# Designing a minibinder for an acyl-CoA thioester hydrolase

This site on an acyl-CoA thioester hydrolase poses two chemical problems at once. An exposed strand edge offers backbone hydrogen bonds, while the adjoining helix and loops mix greasy side chains with polar ones. The 64-residue binder meets them with one strand and the first of its two helices. All structures and binding effects here are computed, and none was measured.

Target sequence: MGETSDPRGDLTVRTIAMPADTNANGDIFGGWVMSQMDQAGGIAGVDQAQGRVVTVAVDAMTFIRPVRVGDVLCVYTRVESVGRTSMKIQVEAWARRFRTKLREKVTEATFTFVAIDDDGRPRRLPKPEPESSSPEP

Starting binder sequence: MFRLTFRFTKAMSEEAFERLLREFEPYVRRMARNNGQDEDAAVREMKRQMRKAYAEYRRRFRRR

This is the structural model for those sequences.
């Protein structure tokens, strides 16, 4: 047990790793997992931005364990910071293994999204709050 | 201007790294399209940056 037993953030995407997402050896790495994390971050980003977003950076992408066919990929998101037009969202991907029923962290990264208007230009975000669940005067 | 960086672990072999680059190419192309950038150029830049970072990581672990 070299990591926390609990994911950080909100469960945003949950999906089953399918054979069509694998290579010949049955492992799922890299691009597919990244795409699921991007979709999850995008969902959280759209909620934060109240509109369209685009991914502009993925930082500190860390591959810890592979995903295998039949695993349930559980992607958690947490908004780390909100700037003028951009957001940093911590994204963790965990796999729930069929046999053990344990969740294991497989990948993590920090995604940066920029809010955009209908023309694809950066758009101002709502002003960030110190605590998202506690309104301030 | 889409940017992707990796945090390297001590378990990342050259074979695993090269496989990772190949598997990331479709994602980088999609992000380039979404950001209005040339897809081929984005892939080349991603590979260049990540290979450079991986080489630096490898050199650091082979101390002289």
């Amino acid at each position: 047990m070299g990591e926390t037993s609990d994911p950080r953030g909100d469960l945003t995407v949950r999906t089953i790793a399918m054979p069509a997402d694998t290579n010949a050896n049955g492992d799922i790495f890299g691009g597919w997992v990244m795409s699921q994390m991007d979709q999850a971050g995008g969902i959280a980003g759209v909620d934060q931005a109240q509109g369209r977003v685009v991914t502009v950076a993925v930082d500190a992408m860390t591959f810890i364990r592979p995903v295998r066919v039949g695993d349930v990929l559980c992607v958690y998101t947490r908004v780390e910071s909100v700037g003028r037009t951009s957001m940093k969202i911590q994204v963790e991907a965990w796999a729930r293994r069929f046999r053990t029923k344990l969740r294991e962290k497989v990948t993590e990264a920090t995604f940066t999204f920029v809010a955009i208007d209908d023309d694809g230009r950066p758009r101002r975000l709502p002003k960030p709050e110190p605590e998202s669940s506690s309104p301030e005067p | 201007m889409f940017r992707l960086t990796f945090r390297f672990t001590k378990a990342m072999s050259e074979e695993a790294f090269e496989r990772l680059l190949r598997e990331f190419e479709p994602y980088v192309r999609r992000m380039a399209r979404n950001n209005g950038q040339d897809e081929d150029a984005a892939v080349r830049e991603m590979k260049r940056q990540m290979r450079k970072a991986y080489a630096e990581y490898r050199r650091r672990f082979r101390r002289r």

Substitutions are always in the binder, and each mutant is built from and compared with the best design so far.

1. What does R3I + F24Q do? Binder Arg3 pairs with the target strand and forms a salt bridge to its Asp59, while Phe24 rests on target Gly30, Gly31, Met34 and Phe63. Predicted affinity decreases sharply, and no reliable pose emerges. Lost charge pairing or lost nonpolar contact could be responsible.

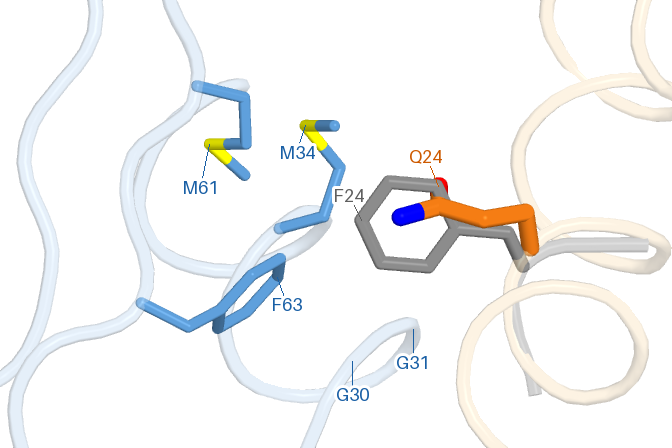
F24Q laid onto the earlier pose near target Gly30, Gly31, Met34 and Phe63, with the old side chain gray, the new one orange and target residues blue. These views use one predicted model apiece and draw its polar contacts as dashes; the description keeps to bonds found in a majority of the models.

2. How does F2L + R7S + R19Y fare? Binder Phe2 covers target residues 55 to 58, Arg7 pairs with target Met61, and Arg19 grazes target Asn23 and Asn25. The result is a predicted loss. Leu2 touches only target Val56, although Ser7 adds pairing with target Phe63 and Tyr19 reaches target Phe29. These mixed changes identify no culprit.

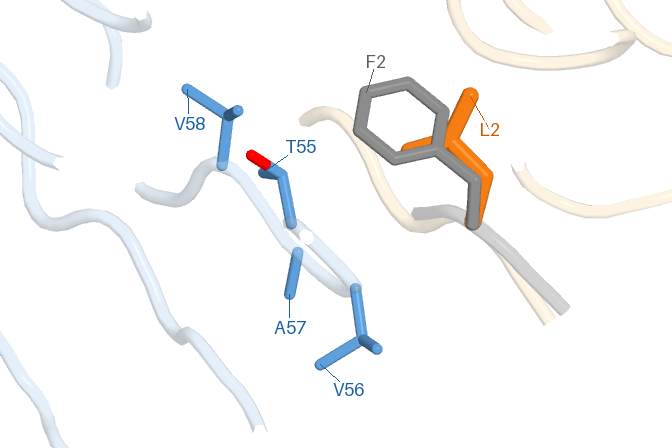
F2L beside target Thr55, Val56, Ala57 and Val58.

3. Binder Asn35 hydrogen-bonds to the backbone of target Thr55. What follows from N35L? Predicted affinity increases, and Leu35 is carried forward. It lies against target Val54 and Val56, suggesting that covering these valines is worth more than the hydrogen bond.

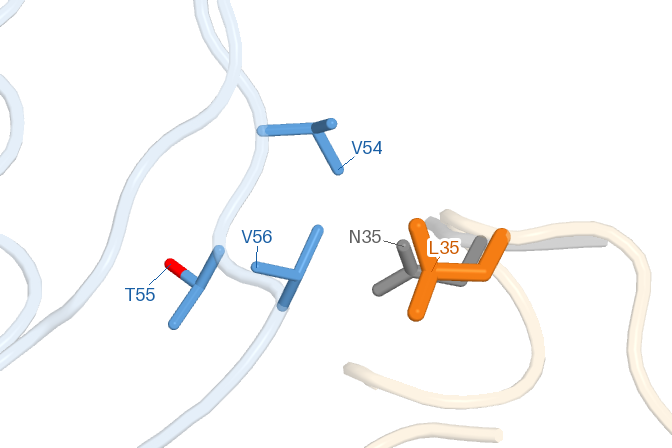
N35L beside target Val54, Thr55 and Val56.

4. What about T5Y + F6Y + Y27H? Binder Thr5 hydrogen-bonds along the target strand, Phe6 contacts target Met61 and Phe63, and Tyr27 lies on the target helix. The calculation strongly disfavors the mutant and gives no dependable pose. Crowding at position 5 or added polarity at position 6 are possible causes.

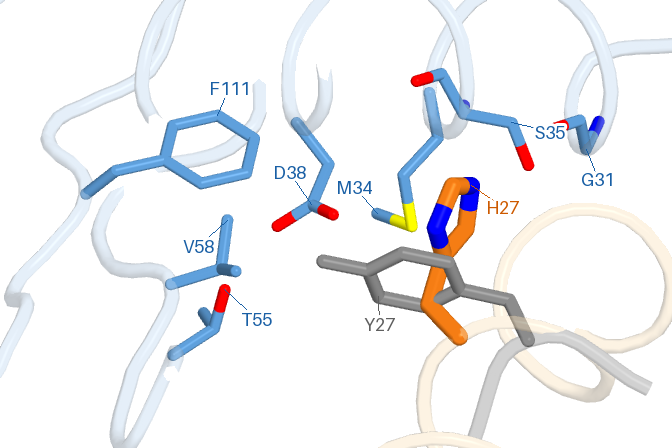
Y27H laid onto the earlier pose near target Met34, Ser35 and Asp38.

5. Binder Arg7 pairs through its backbone with target Met61. Does R7K matter? It is predicted to be neutral and is not kept. Lys7 preserves the pairing and the positive charge, which may explain the tie, and adds a touch on target Ala60.

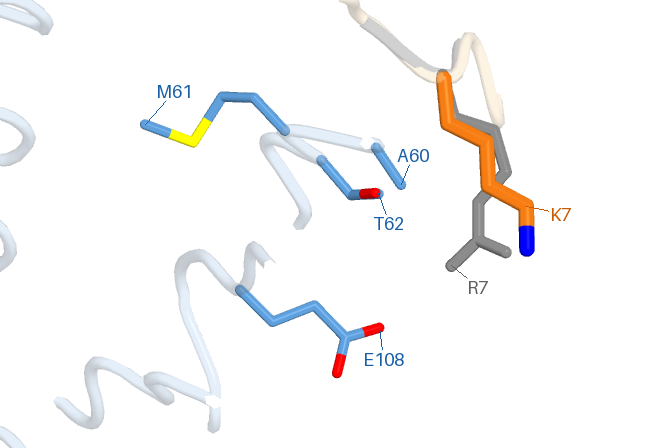
R7K near target Ala60, Met61 and Thr62.

6. What happens with F2L + R7K, where binder Phe2 covers target Val56, Ala57 and Val58, and Arg7 pairs with target Met61? This is a predicted gain, and both substitutions stay. Leu2 touches only Val56, but Lys7 contacts target Thr62, and binder residues 7 to 9 all engage target Phe63. Since R7K alone was neutral, F2L helps in this background, perhaps by letting the strand's far end settle.

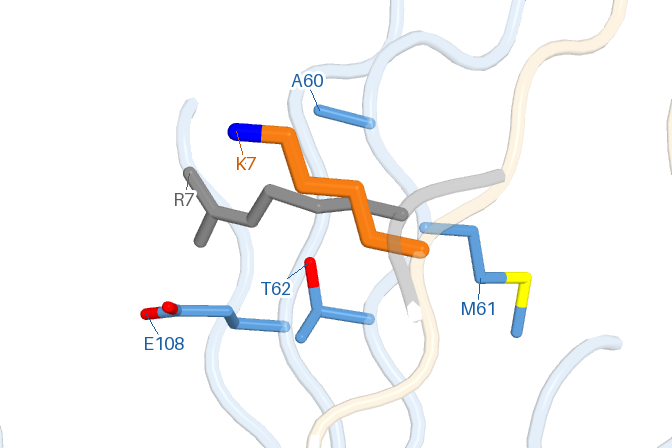
R7K near target Ala60, Met61, Thr62 and Glu108.

7. Binder Leu4 contacts target Val58, and Glu23 contacts target Phe29. What is the effect of L4A + E23M? The mutant comes out far behind in the prediction, with its placement uncertain. Alanine may leave a gap over Val58, though E23M could also contribute.

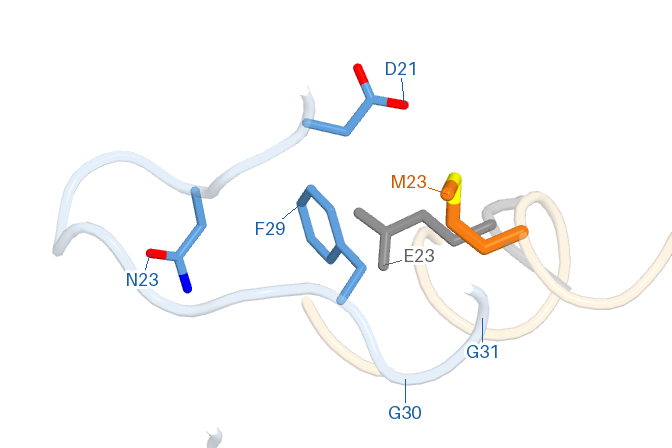
E23M near target Asn23, Phe29 and Gly30.

8. How does L2F + K7R + R19Y compare? Binder Leu2 touches target Val56, Lys7 runs along target residues 61 to 63, and Arg19 brushes target Asn23 and Asn25. Predicted affinity decreases. Phe2 regains its wider footprint and Tyr19 only skims target Ala24, while residues 7 to 9 release target Phe63. Undoing the previous gain could account for the loss.

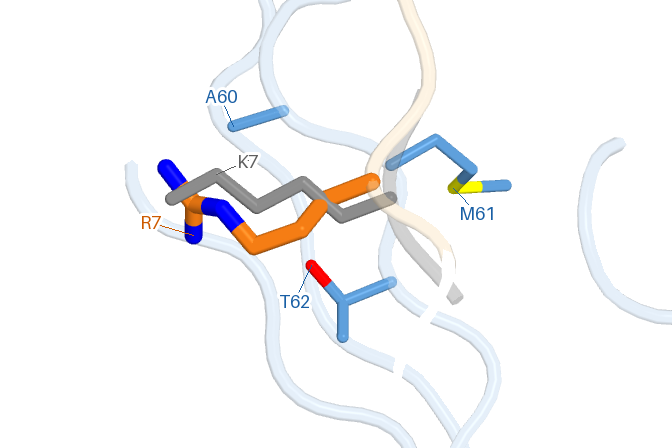
K7R near target Ala60, Met61 and Thr62.

9. Binder Phe6 sits against target Met61 and Phe63. What does F6L alone do? It is predicted to be strongly deleterious. Leu6 touches the same partners, but binder Lys7 and Phe8 lose their hold on Phe63. The larger, flat ring probably supports this whole stretch of strand.

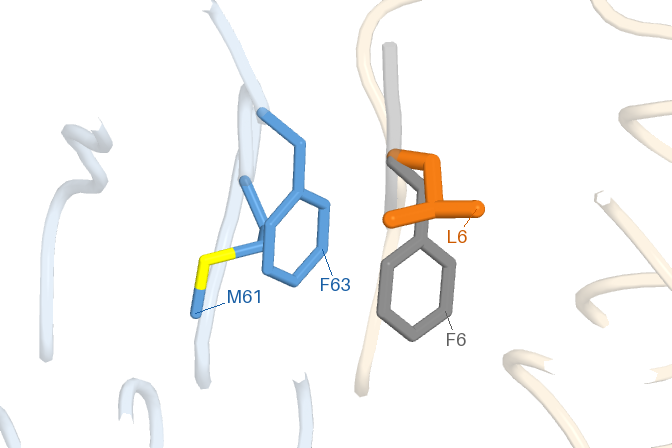
F6L beside target Met61 and Phe63.

10. What comes of F8P + E23K + F24A? Binder Phe8 touches target Phe63, Glu23 touches target Phe29, and Phe24 spans the target's helix and strand. There is a large predicted loss and no trustworthy pose. Proline lacks a backbone NH and may disrupt the strand, but the three effects cannot be separated.

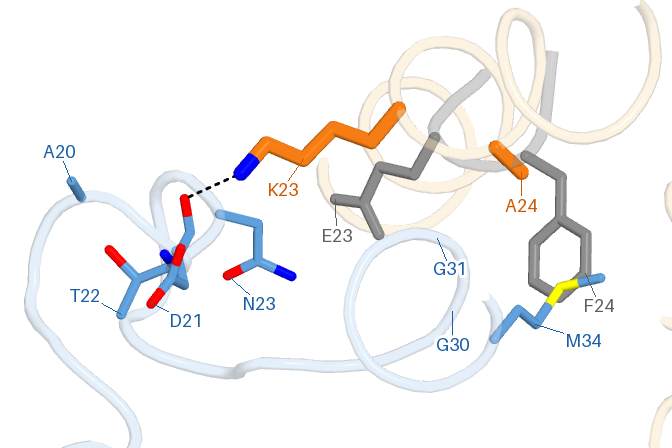
F24A and E23K near target Asn23, Gly30, Gly31 and Met34.

11. And K7R + K10L + F24L? Binder Lys7 pairs with target Met61 and Phe63, Lys10 contacts target Ile64 and Arg65, and Phe24 covers target Met34 and its neighbors. Predicted affinity decreases greatly. Arg7 now pairs with target Val58, Ala60 and Met61, as Thr5 did, and binder Arg3 loses its pairing. The strand appears to slip by two residues, which a new salt bridge from Arg7 to target Asp59 does not offset.

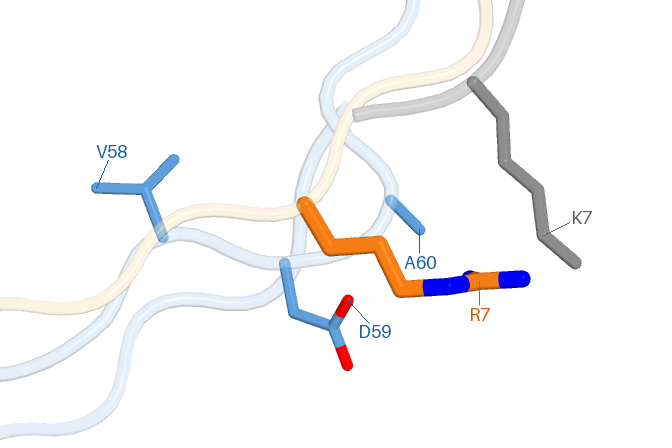
K7R near target Val58, Asp59 and Ala60, with the old binder laid onto the new pose.

12. Binder Phe8 and Leu20 both touch target Phe63, and Tyr27 lies on target Met34 and Ser35. Where does F8V + L20Y + Y27R land? It falls far behind in the prediction, without a credible pose. Reshaping three packing residues together may spoil the fit.

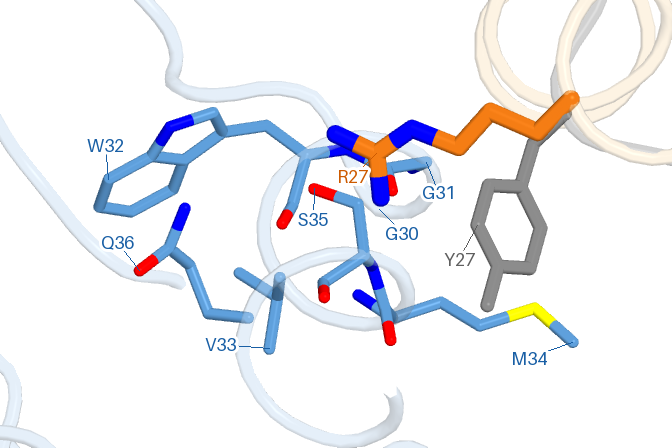
Y27R laid onto the earlier pose near target Gly31, Trp32, Met34 and Ser35.

13. What does T5M + R19L change? Binder Thr5 pairs with the target strand and adds a side-chain hydrogen bond to its Ala60 backbone, while Arg19 hardly reaches target Asn23 and Asn25. The calculation strongly disfavors it. Met5 keeps the pairing but loses the extra bond, and Leu19 contacts Asn23. The missing hydroxyl is a plausible cause, though not an isolated one.

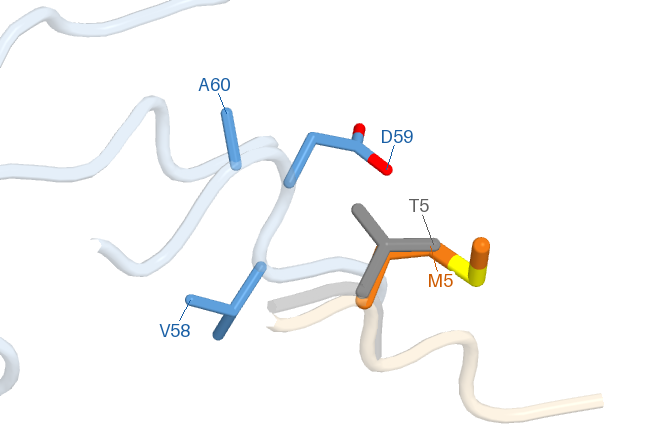
T5M beside target Val58, Asp59 and Ala60.

14. Binder Arg3 pairs with target Val56 and Val58, lies over Ala57 and forms a salt bridge to Asp59. How does R3N fare? It is predicted to be deleterious. Asn3 retains only the backbone bonds, so arginine's length, charge or both seem useful.

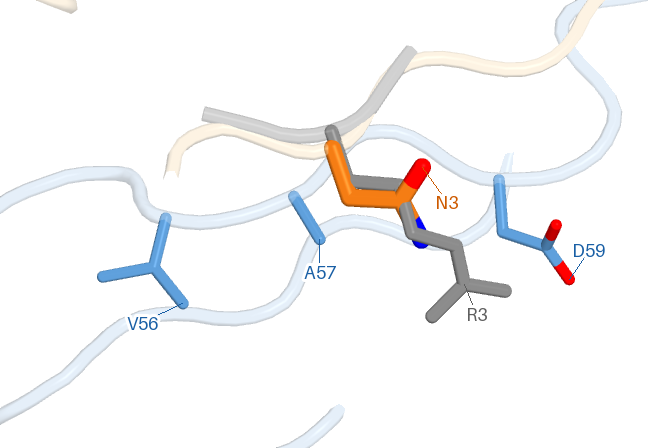
R3N beside target Val56, Ala57 and Asp59.

15. What about T5S + F24S + Y54L? Binder Thr5 bonds to the target's Ala60 backbone, Phe24 touches five target residues including Met34 and Phe63, and Tyr54 has no persistent target contact. The mutant comes out ahead in the prediction, and all three substitutions are kept. Ser5 preserves the hydroxyl bond, Ser24 only grazes the target, Leu54 stays clear, and binder Met50 now reaches Phe63. Repacking may help, but no single substitution can be credited. Evidently Phe24 is dispensable in this combination.

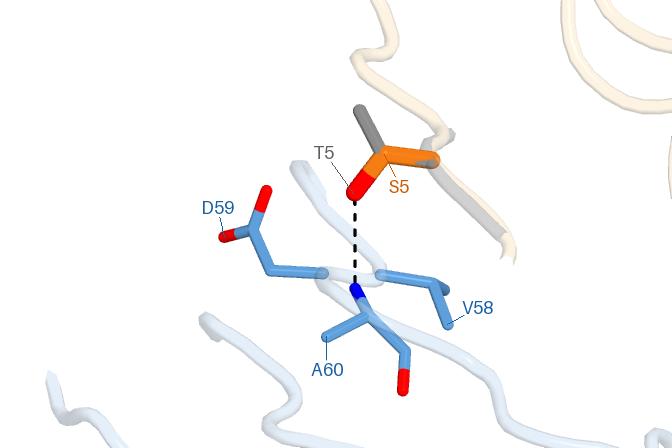
T5S beside target Val58, Asp59 and Ala60.

16. Binder Glu45, on the second helix, makes no lasting target contact. Does E45L matter? Predicted affinity is essentially unchanged, and Glu45 stays. Leucine also remains off the interface, which likely explains the result.

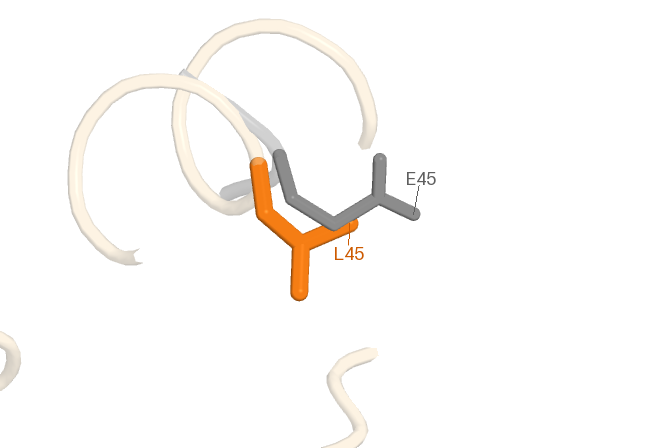
E45L, with no target residue close enough to draw.

17. Binder Lys10, in the loop after the strand, now just brushes target Ile64. What does K10P do? It brings a predicted loss. Pro10 packs against Ile64 and binder Thr9 regains pairing with target Phe63, so the contacts do not explain the outcome.

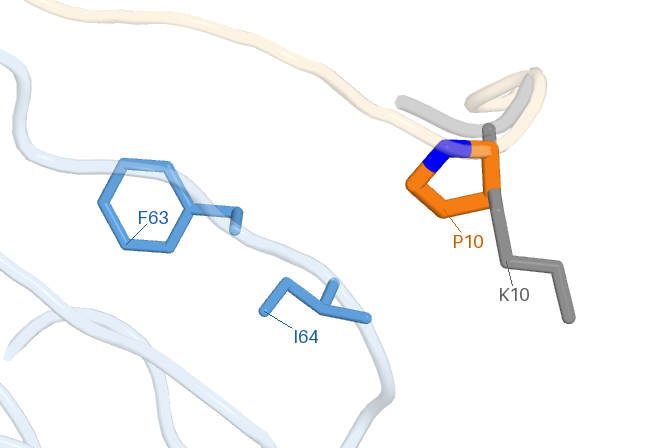
K10P beside target Phe63 and Ile64.

18. How does K10I + N34Q + A41E compare? Binder Lys10 and Asn34 lightly touch target Ile64 and Val54, respectively, while Ala41 is off the interface. Predicted affinity decreases steeply. Gln34 and Glu41 gain no contacts, but Ile10 lands on target Phe63 and binder Ser5 takes over Arg3's pairing with target Val56. As in mutant 11, a greasy residue at position 10 accompanies a slipped strand and may encourage it.

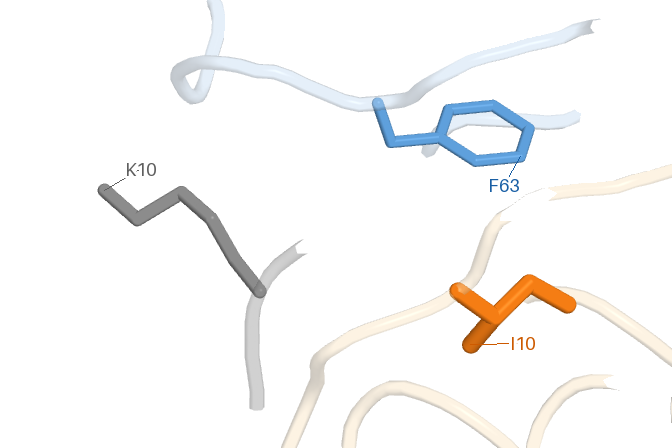
K10I near target Phe63, with the old binder laid onto the new pose.

19. Binder Arg30 forms a salt bridge with target Asp38. What follows from R30K? It is predicted to be neutral, so Arg30 remains. Lys30 makes no stable target contact, suggesting that the bridge contributes little.

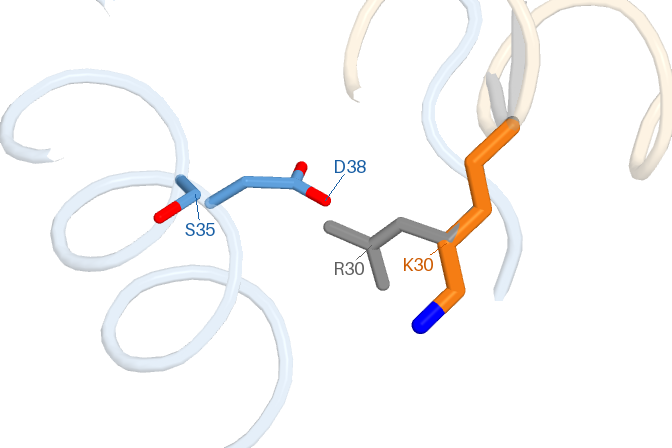
R30K near target Ser35 and Asp38.

The best design overall is mutant 15, which carries F2L + T5S + R7K + F24S + N35L + Y54L. It is far ahead of the start in the prediction, with a confidently modelled interface.

Final binder sequence: MLRLSFKFTKAMSEEAFERLLRESEPYVRRMARNLGQDEDAAVREMKRQMRKALAEYRRRFRRR

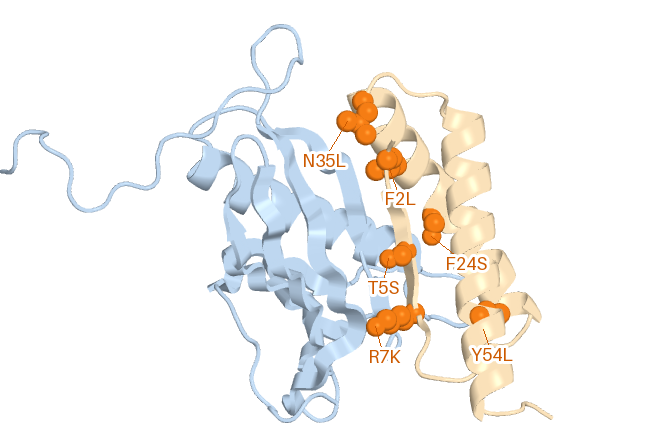
The final complex, with the target pale blue, the binder pale orange and side chains that differ from the start shown as orange spheres.

What does this target want? The predictions favor a binder strand whose positions 3, 5 and 7 pair with the target edge from Val56 to Phe63. They favor long, positive Arg3, a small hydroxyl side chain at position 5, aromatic Phe6, and Leu2 together with Lys7. Nonpolar side chains cover the rest: Leu4 on target Val58, Leu35 on target Val54 and Val56, and Phe6, Phe8, Leu20 and Met50 around target Phe63. Binder Tyr27 and Met31 lie along the target helix. Among these packing residues, only positions 6 and 35 were tested singly.

The predictions argue against shrinking Phe6, shortening Arg3 or placing proline at position 10. Less certainly, because other substitutions came along, they also disfavor bulk at position 5 and greasy residues at position 10, which may pull the strand out of register.